The target is a DNA-binding transcriptional regulator of the MarR family.

Target sequence: MDTVVWDRVVTLHGMVSQRLAKEMQRRHGIGMSEYQALCQLVHADDGELRMQELAELVGLNQSSVSRLVARLESAGLTQRDLCPKDRRGVYTVITEQGRALHAKAEPTYRKAVTEALNEAAADNRLTEFVAELRA

Starting binder: SEEEEEEEEIRAELQRAFETASRSKNATAEDYRELVRLSFILLFKALFGEFFGASPREASAKRREALRRLRELVERLRQ

Here is the predicted structure of the unmutated complex.
């Protein structure tokens, strides 16, 4: 019973995560860490966060968030603070391109999760778990 | 990728929690329901919280709280 419960949680998570990651990469060329970082920046004051704040909000350690930010910068989705003279520390700032990508990616995210959960709900092993997740 | 690393760390901690519960003489049905609920927050809702009605900041806070509660639960079950 106990190992069956965990195995079913893992199966459900894999179904949702694999579909979501696949659709995000295919349609928008980004991973889920990129999407979550853009979400945090969109909701941040002036679209900016310190590296440490971003790491805490997305749940990554400092080296991982540094690599993430480098990828976002390379893709033009964020930039470093261009006026450091009057500011303390280094900020990651979402660009207009980053805001546009987030806006396009949000419906992809919602659709992929909904479709994966609908597919999982048809599996008798997962039906109750999907119902509980949606509650 | 960072997504794979984060998922593996969360999954490993959750797997260990379920193993601890399976070996505990004191684990109750409610403890298992809590483990499942925390798994959903840590794997699904905290990572995808915007979809499930939480702002990105609320989702991050829920994930941190869920980790704290998971660790407290495991410590209690080891006693």

Every structure and every shift in binding described here comes from a computational prediction, not from an experiment.

## Candidate 1

In the starting binder, Phe18 in helix 1 rests on target Trp6, and Phe40 in helix 2 lies against target Phe129, Glu132 and Leu133. What follows from F18W and F40L together?

Prediction: Computed binding goes up, and this candidate becomes the parent, the design on which further changes are made. Trp18 covers target Val5 as well as Trp6, while Leu40 keeps Glu132 and Leu133. The broader ring may bury more nonpolar surface, though either change could be responsible.

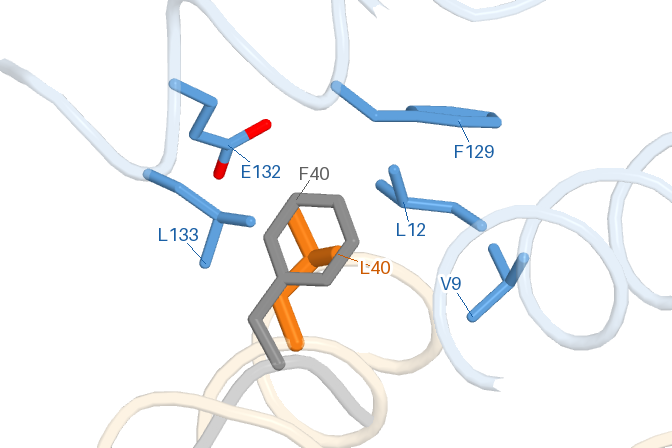
F40L near target Phe129, Glu132 and Leu133, with the old side chain gray, the new one orange and target residues blue. These views use one predicted model apiece and draw its polar contacts as dashes; only those that persist from model to model count as bonds in the text.

## Candidate 2

In a binder loop, Glu50 hydrogen-bonds to target Tyr35 but sits near the like-charged Glu106. Binder Phe51 spans target Tyr109, Arg110, Val113, Thr114 and Leu117. How do E50Q and F51L fare?

Prediction: Predicted affinity is lower, so the parent stays. Gln50 hydrogen-bonds to target Arg110 but loses Tyr35, and Leu51 reaches only Leu117 and Leu133. These losses may outweigh any relief from charge repulsion.

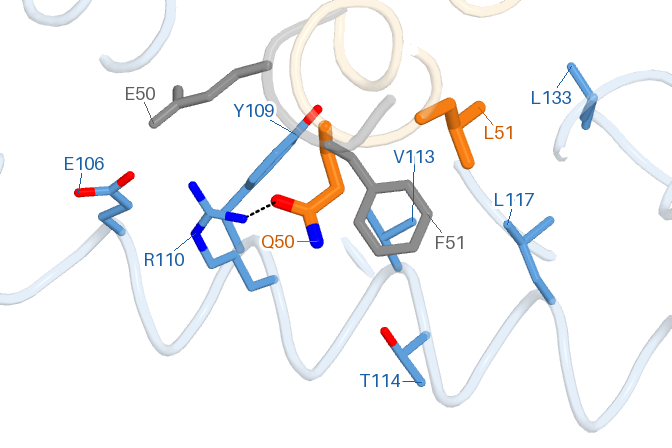
E50Q and F51L beside target Glu106, Tyr109, Arg110 and Leu117.

## Candidate 3

Binder Ser39 grazes target Trp6 and Val9. Pro56, in binder helix 3, meets target Cys39, Gln40 and His43, with a backbone hydrogen bond to Gln40. What do S39L and P56H do?

Prediction: Predicted binding is far weaker, and both are dropped. Leu39 settles against target Trp6 and Val9, but binder Leu43 leaves Trp6 and His56 loses target Gln40. Crowding or the loss of proline's rigidity could be the cause.

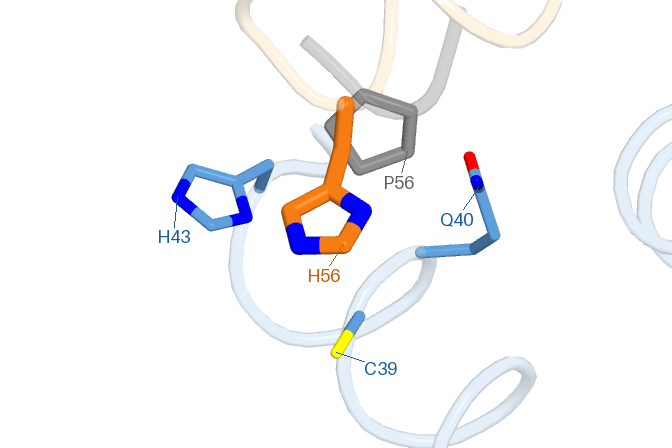
P56H beside target Cys39, Gln40 and His43.

## Candidate 4

Leu14 and Gln15 of binder helix 1 both lean on target Trp6. What happens with L14F and Q15N?

Prediction: Computed binding falls steeply, and the parent is kept. Phe14 still touches target Trp6, and Asn15 hydrogen-bonds to it, so the contacts offer no clear explanation.

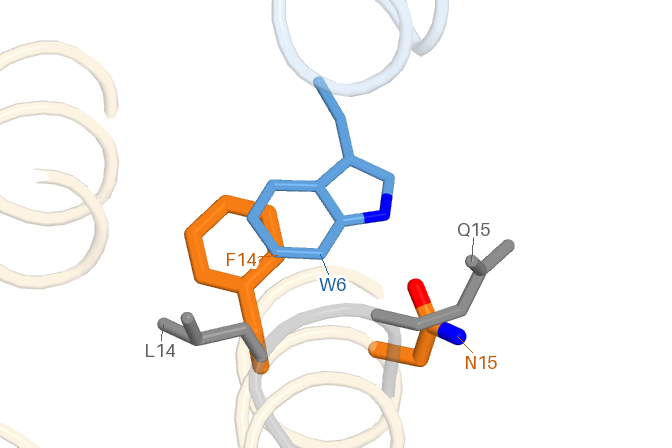
Q15N and L14F around target Trp6.

## Candidate 5

Val36 in binder helix 2 contacts target Phe129. What is the effect of V36A?

Prediction: Affinity is predicted to be lower, and valine stays. Ala36 loses target Phe129 and only brushes Val5, probably leaving a nonpolar space underfilled.

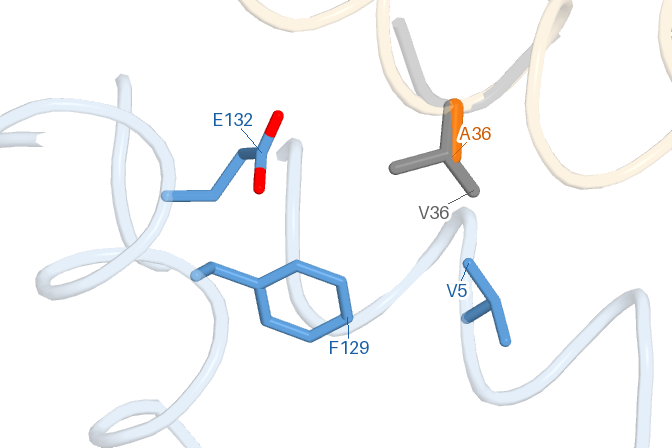
V36A near target Val5, Phe129 and Glu132.

## Candidate 6

Binder Trp18 lies across target Val5 and Trp6. Where does W18L lead?

Prediction: It gives much weaker predicted binding and is discarded. Leu18 hardly reaches the target, just skimming Met1, and binder Gln15 also loses target Trp6. A broad aromatic ring seems to suit this patch.

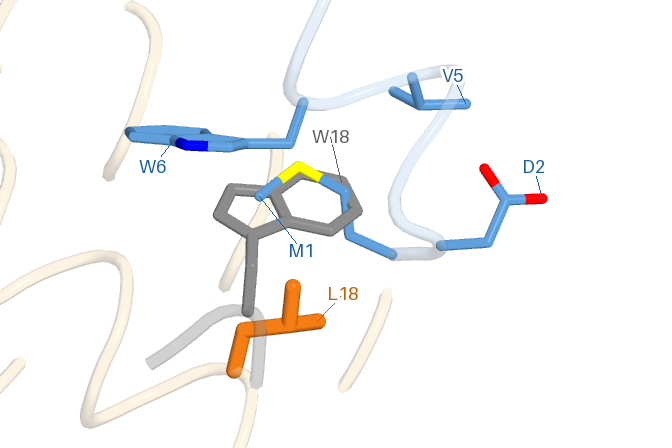
W18L with target Met1, Asp2, Val5 and Trp6.

## Candidate 7

Near the binder's N-terminus, Glu3 touches target Ser33 and forms a salt bridge with Arg71, close to the acidic Glu34. Binder Arg57 makes only glancing contact with target Gln40, Leu49 and Leu57. What comes of two charge reversals, E3K and R57D?

Prediction: Predicted affinity is far lower, and neither is kept. Lys3 moves to target Leu60, while Asp57 skims Leu57. The broken salt bridge is a plausible cost, but the two changes cannot be separated.

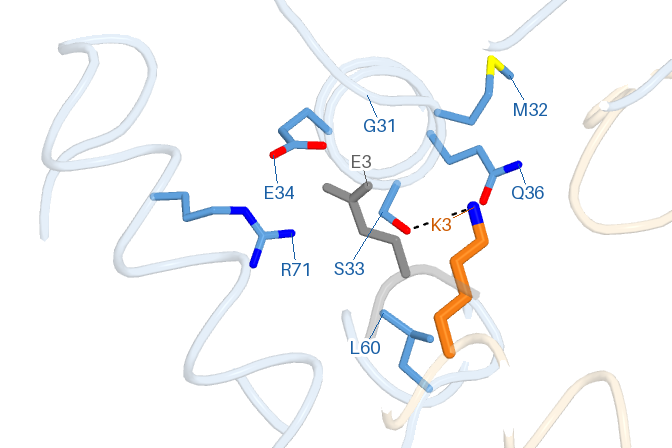
E3K near target Ser33, Glu34, Leu60 and Arg71.

## Candidate 8

Binder Glu50 contacts target Tyr35, Glu106, Tyr109 and Arg110, and binder Phe52 rests on target Leu133. How does binding respond to E50F and F52R?

Prediction: Computed binding is about level, and the parent remains. Phe50 lies against target Tyr109, Arg110 and Val113, while Arg52 trades Leu133 for a hydrogen bond to the backbone of Ala135. Gains and losses may cancel.

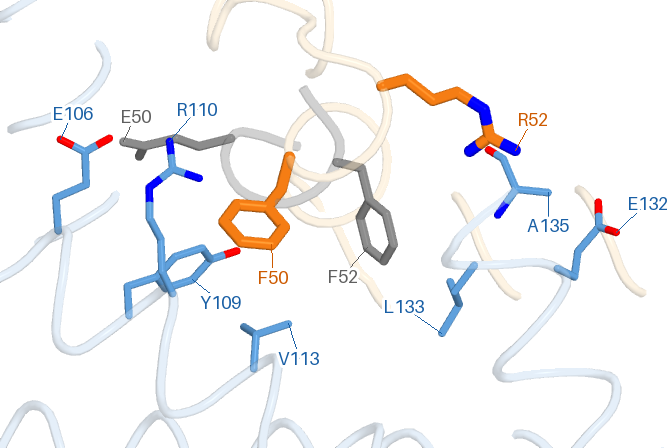
E50F and F52R with target Tyr109, Arg110, Val113, Leu133 and Ala135.

## Candidate 9

Binder Glu6 sits against target Gly59 and Leu60, and binder Pro56 against target Cys39, Gln40 and His43. What do E6N and P56R bring?

Prediction: Binding is predicted to be weaker, so both are set aside. Asn6 hydrogen-bonds to the backbone of target Gly59, and Arg56 leaves proline's site for target Leu57. Both replacements of Pro56 lose target Gln40, which may matter, although neither is tested alone.

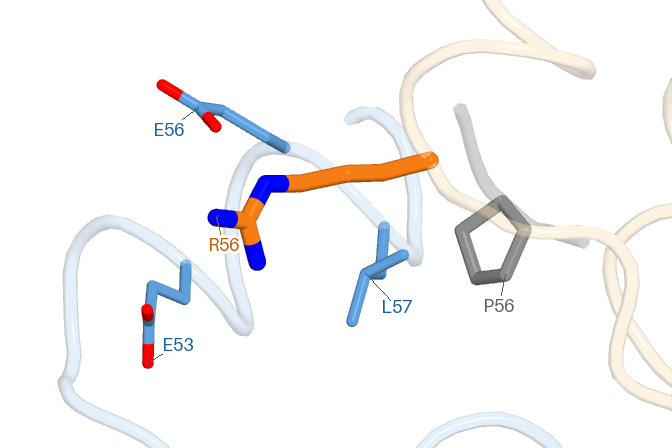
P56R near target Glu53, Glu56 and Leu57, with the old binder laid onto the new pose.

## Candidate 10

Binder Glu50 combines a hydrogen bond to target Tyr35 with a position near the negative Glu106. What does the nonpolar change E50L do alone?

Prediction: Computed binding goes down, and glutamate is retained. Leu50 touches target Tyr109 and Val113 but loses the hydrogen bonds to Tyr35 and Arg110. Removing the like charge is apparently not enough to improve this site.

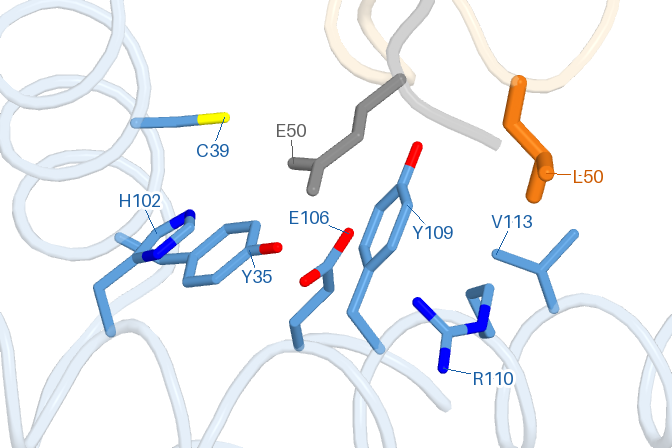
E50L among target Tyr35, Glu106, Tyr109 and Val113.

## Candidate 11

Binder Glu50 also lies against the ring of target Tyr109. How does E50F fare with binder Phe52 left in place?

Prediction: Predicted affinity is lower, leaving the parent as it is. Phe50 contacts only target Tyr109, and binder Phe48 loses target Val16. The comparison suggests that F52R offsets a cost of E50F in candidate 8.

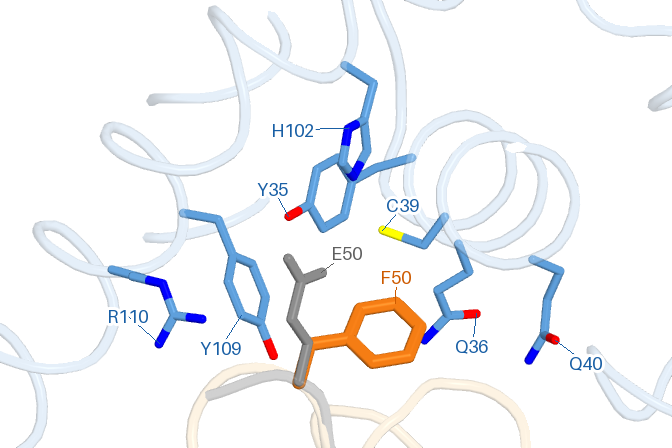
E50F near target Tyr35, Tyr109 and Arg110.

## Candidate 12

Binder Ser22 has no lasting target contact, while binder Glu50 hydrogen-bonds to target Tyr35 and, through a backbone bond, to Arg110. What about S22A with E50P?

Prediction: Predicted binding is essentially unchanged, and the parent is kept. Ala22 also makes no steady contact, and Pro50 retains just the backbone bond to target Arg110. The Tyr35 bond therefore seems dispensable here, perhaps because proline steadies the loop or Ala22 compensates.

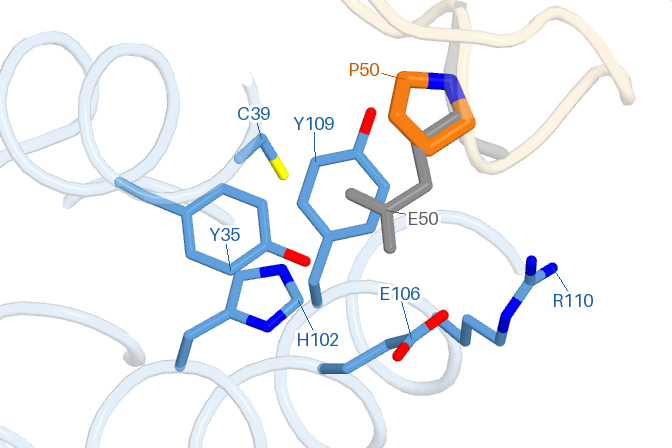
E50P near target Tyr35, Tyr109 and Arg110.

## Candidate 13

In the binder loop, Phe48 nestles against target Val16, Leu20 and Tyr109, with a backbone hydrogen bond to Tyr109. What is the result of F48R?

Prediction: Computed binding drops sharply, and phenylalanine stays. Arg48 holds no steady contact with the target. A charged side chain is probably a poor match for this hydrophobic surface.

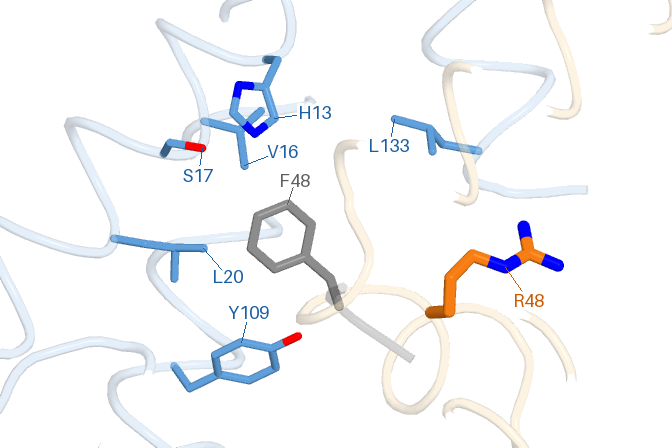
F48R beside target Val16, Leu20 and Tyr109.

## Candidate 14

Binder Phe44 fits among target Leu12, His13, Val16 and Leu133, and binder Phe51 covers the target helix from Tyr109 to Leu117. How do F44L and F51W compare with the parent?

Prediction: Predicted affinity is much lower, and neither carries forward. Leu44 loses target Leu12 and Val16. Trp51 keeps target Val113 and Leu117 and adds Arg134, but leaves Tyr109, Arg110 and Thr114. Either site may depend on the shape of phenylalanine.

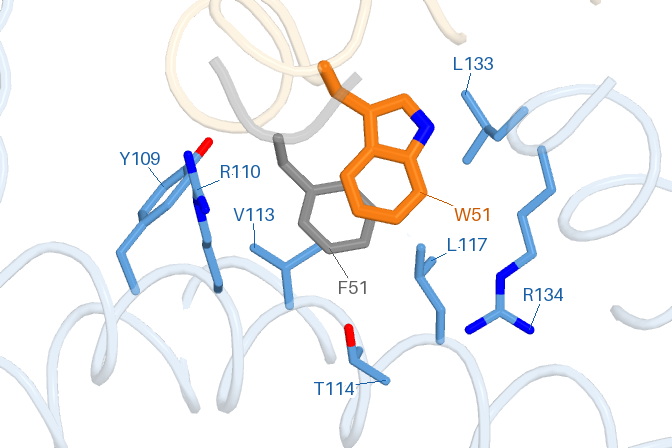
F51W with target Tyr109, Val113, Leu117 and Arg134.

## Candidate 15

Binder Trp18 covers target Val5 and Trp6, while binder Leu40 touches target Glu132 and Leu133. What happens when W18L is paired with L40V?

Prediction: Binding is computed to be far weaker, and the parent stands. Leu18 touches only target Trp6, and Val40 meets Phe129 and Leu133. W18L is very costly alone, so this says little about valine beyond its failure to compensate.

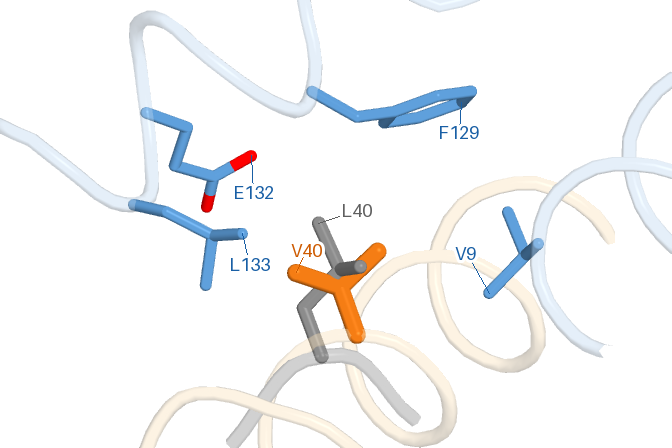
L40V near target Phe129, Glu132 and Leu133.

## Candidate 16

Leu47, at the end of binder helix 2, engages the target through a backbone hydrogen bond to Gln36. What does L47E do?

Prediction: Predicted affinity is higher, making this the new parent. Glu47 keeps that backbone bond and now both touches and hydrogen-bonds to target His13. A carboxylate is a good partner for histidine's ring NH, which likely explains the gain.

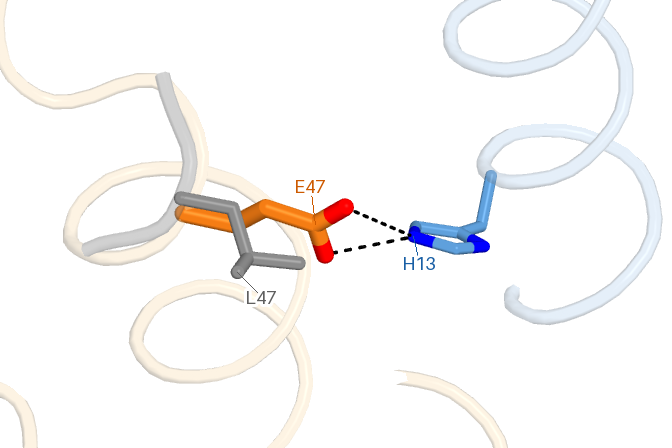
L47E beside target His13.

## Candidate 17

Binder Glu4 has no persistent target contact, and binder Gln15 now hydrogen-bonds to target Trp6 as well as resting on it. What follows from E4T and Q15S?

Prediction: Predicted binding is stronger, and both changes enter the parent. Thr4 meets target Leu60, and Ser15 still touches Trp6. Binder Glu5 gains backbone hydrogen bonds with target Gly59 and Asn61, while binder Glu2 gives up its salt bridge to target Arg67. A better-seated N-terminus may be the reason, though neither change is isolated.

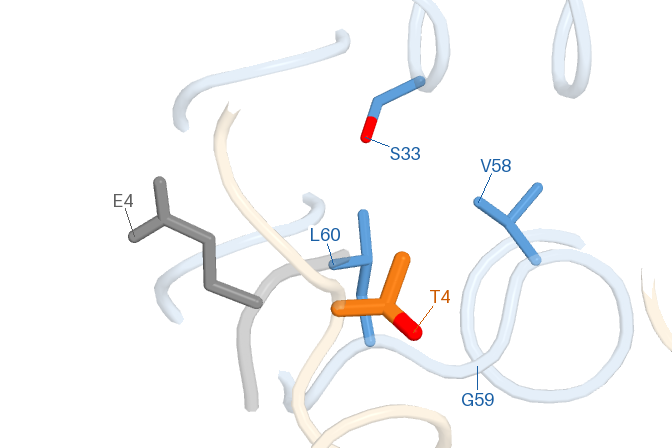
E4T near target Val58, Gly59 and Leu60, with the old binder laid onto the new pose.

## Candidate 18

Binder Arg37 only brushes target Glu132, whereas binder Phe51 contacts target Tyr109, Arg110, Val113, Thr114 and Leu117. How do R37W and F51A turn out?

Prediction: Computed binding goes down a long way, and both are dropped. Trp37 rests on target Glu132, and Ala51 keeps only Tyr109 and Val113. Losing the ring is a likely cost, since every candidate that replaces Phe51 covers less of this helix and fares worse, though always with a second change.

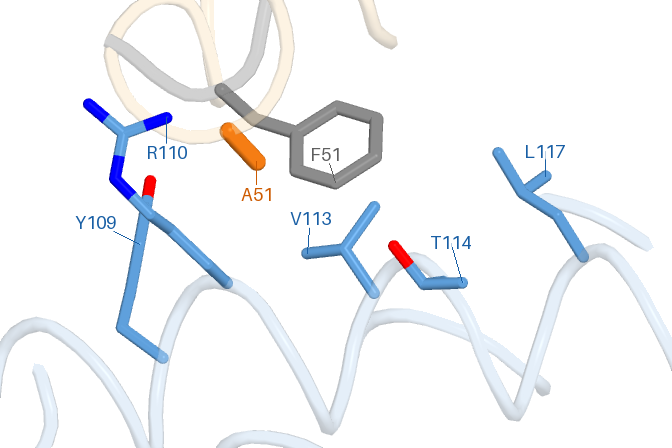
F51A against target Tyr109, Val113 and Leu117.

## Candidate 19

Binder Leu14 lies against target Trp6. What is the effect of L14Q?

Prediction: Predicted binding is much weaker, so leucine remains. Gln14 still touches target Trp6, but binder Glu5 loses its hydrogen bonds with the backbone of target Gly59 and Asn61. A polar amide probably suits the indole surface less well than leucine does.

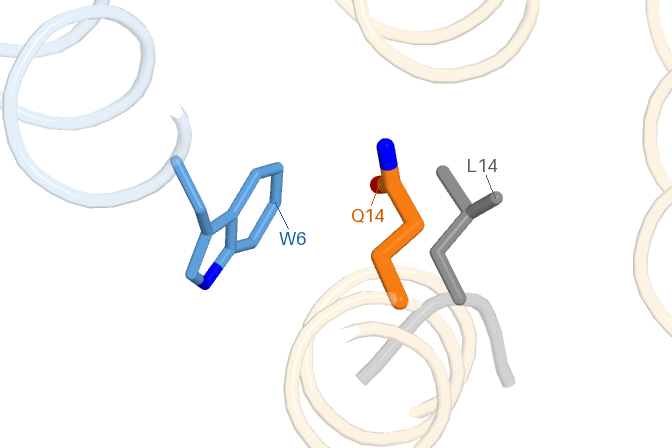
L14Q beside target Trp6.

## The overall result

The best design is candidate 17, which carries E4T, Q15S, F18W, F40L and L47E. Its predicted affinity is far higher than that of the starting binder, and its interface is modelled with confidence.

Final binder: SEETEEEEEIRAELSRAWETASRSKNATAEDYRELVRLSLILLFKAEFGEFFGASPREASAKRREALRRLRELVERLRQ

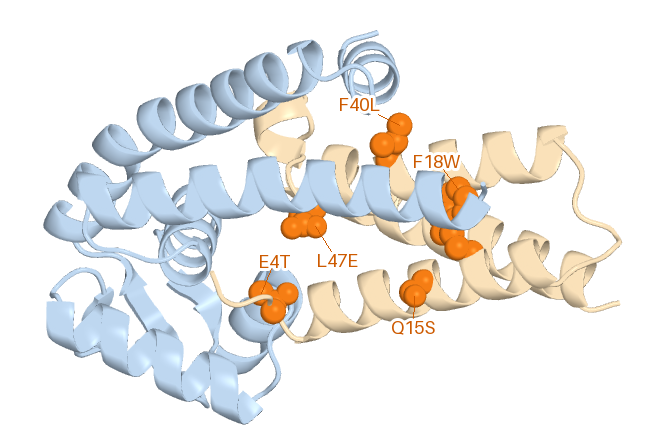
The whole final complex, with the target pale blue, the binder pale orange and side chains that differ from the start as orange spheres.

## What this target wants

The predictions favor nonpolar cover for target Val5 and Trp6, supplied by a large aromatic at binder position 18 and leucine at 14. They also favor binder Val36 and Leu40 against the target patch around Phe129 and Leu133. Phenylalanines at binder positions 44, 48 and 51 cover target Leu12, Val16, Leu20 and the stretch from Tyr109 to Leu117, although only position 48 is tested alone.

Polar groups are predicted to help where they have a partner, most clearly binder Glu47 at target His13. The binder's N-terminus, with Thr4 and Glu5, appears well placed along target Gly59 to Asn61. At binder position 50, nothing tried improves on glutamate, despite the nearby target Glu106.

The predictions argue against shrinking binder positions 18 or 36, making 14 polar, charging 48, or placing leucine or phenylalanine alone at 50. On weaker evidence from paired changes, they also favor keeping binder Glu3 and Pro56.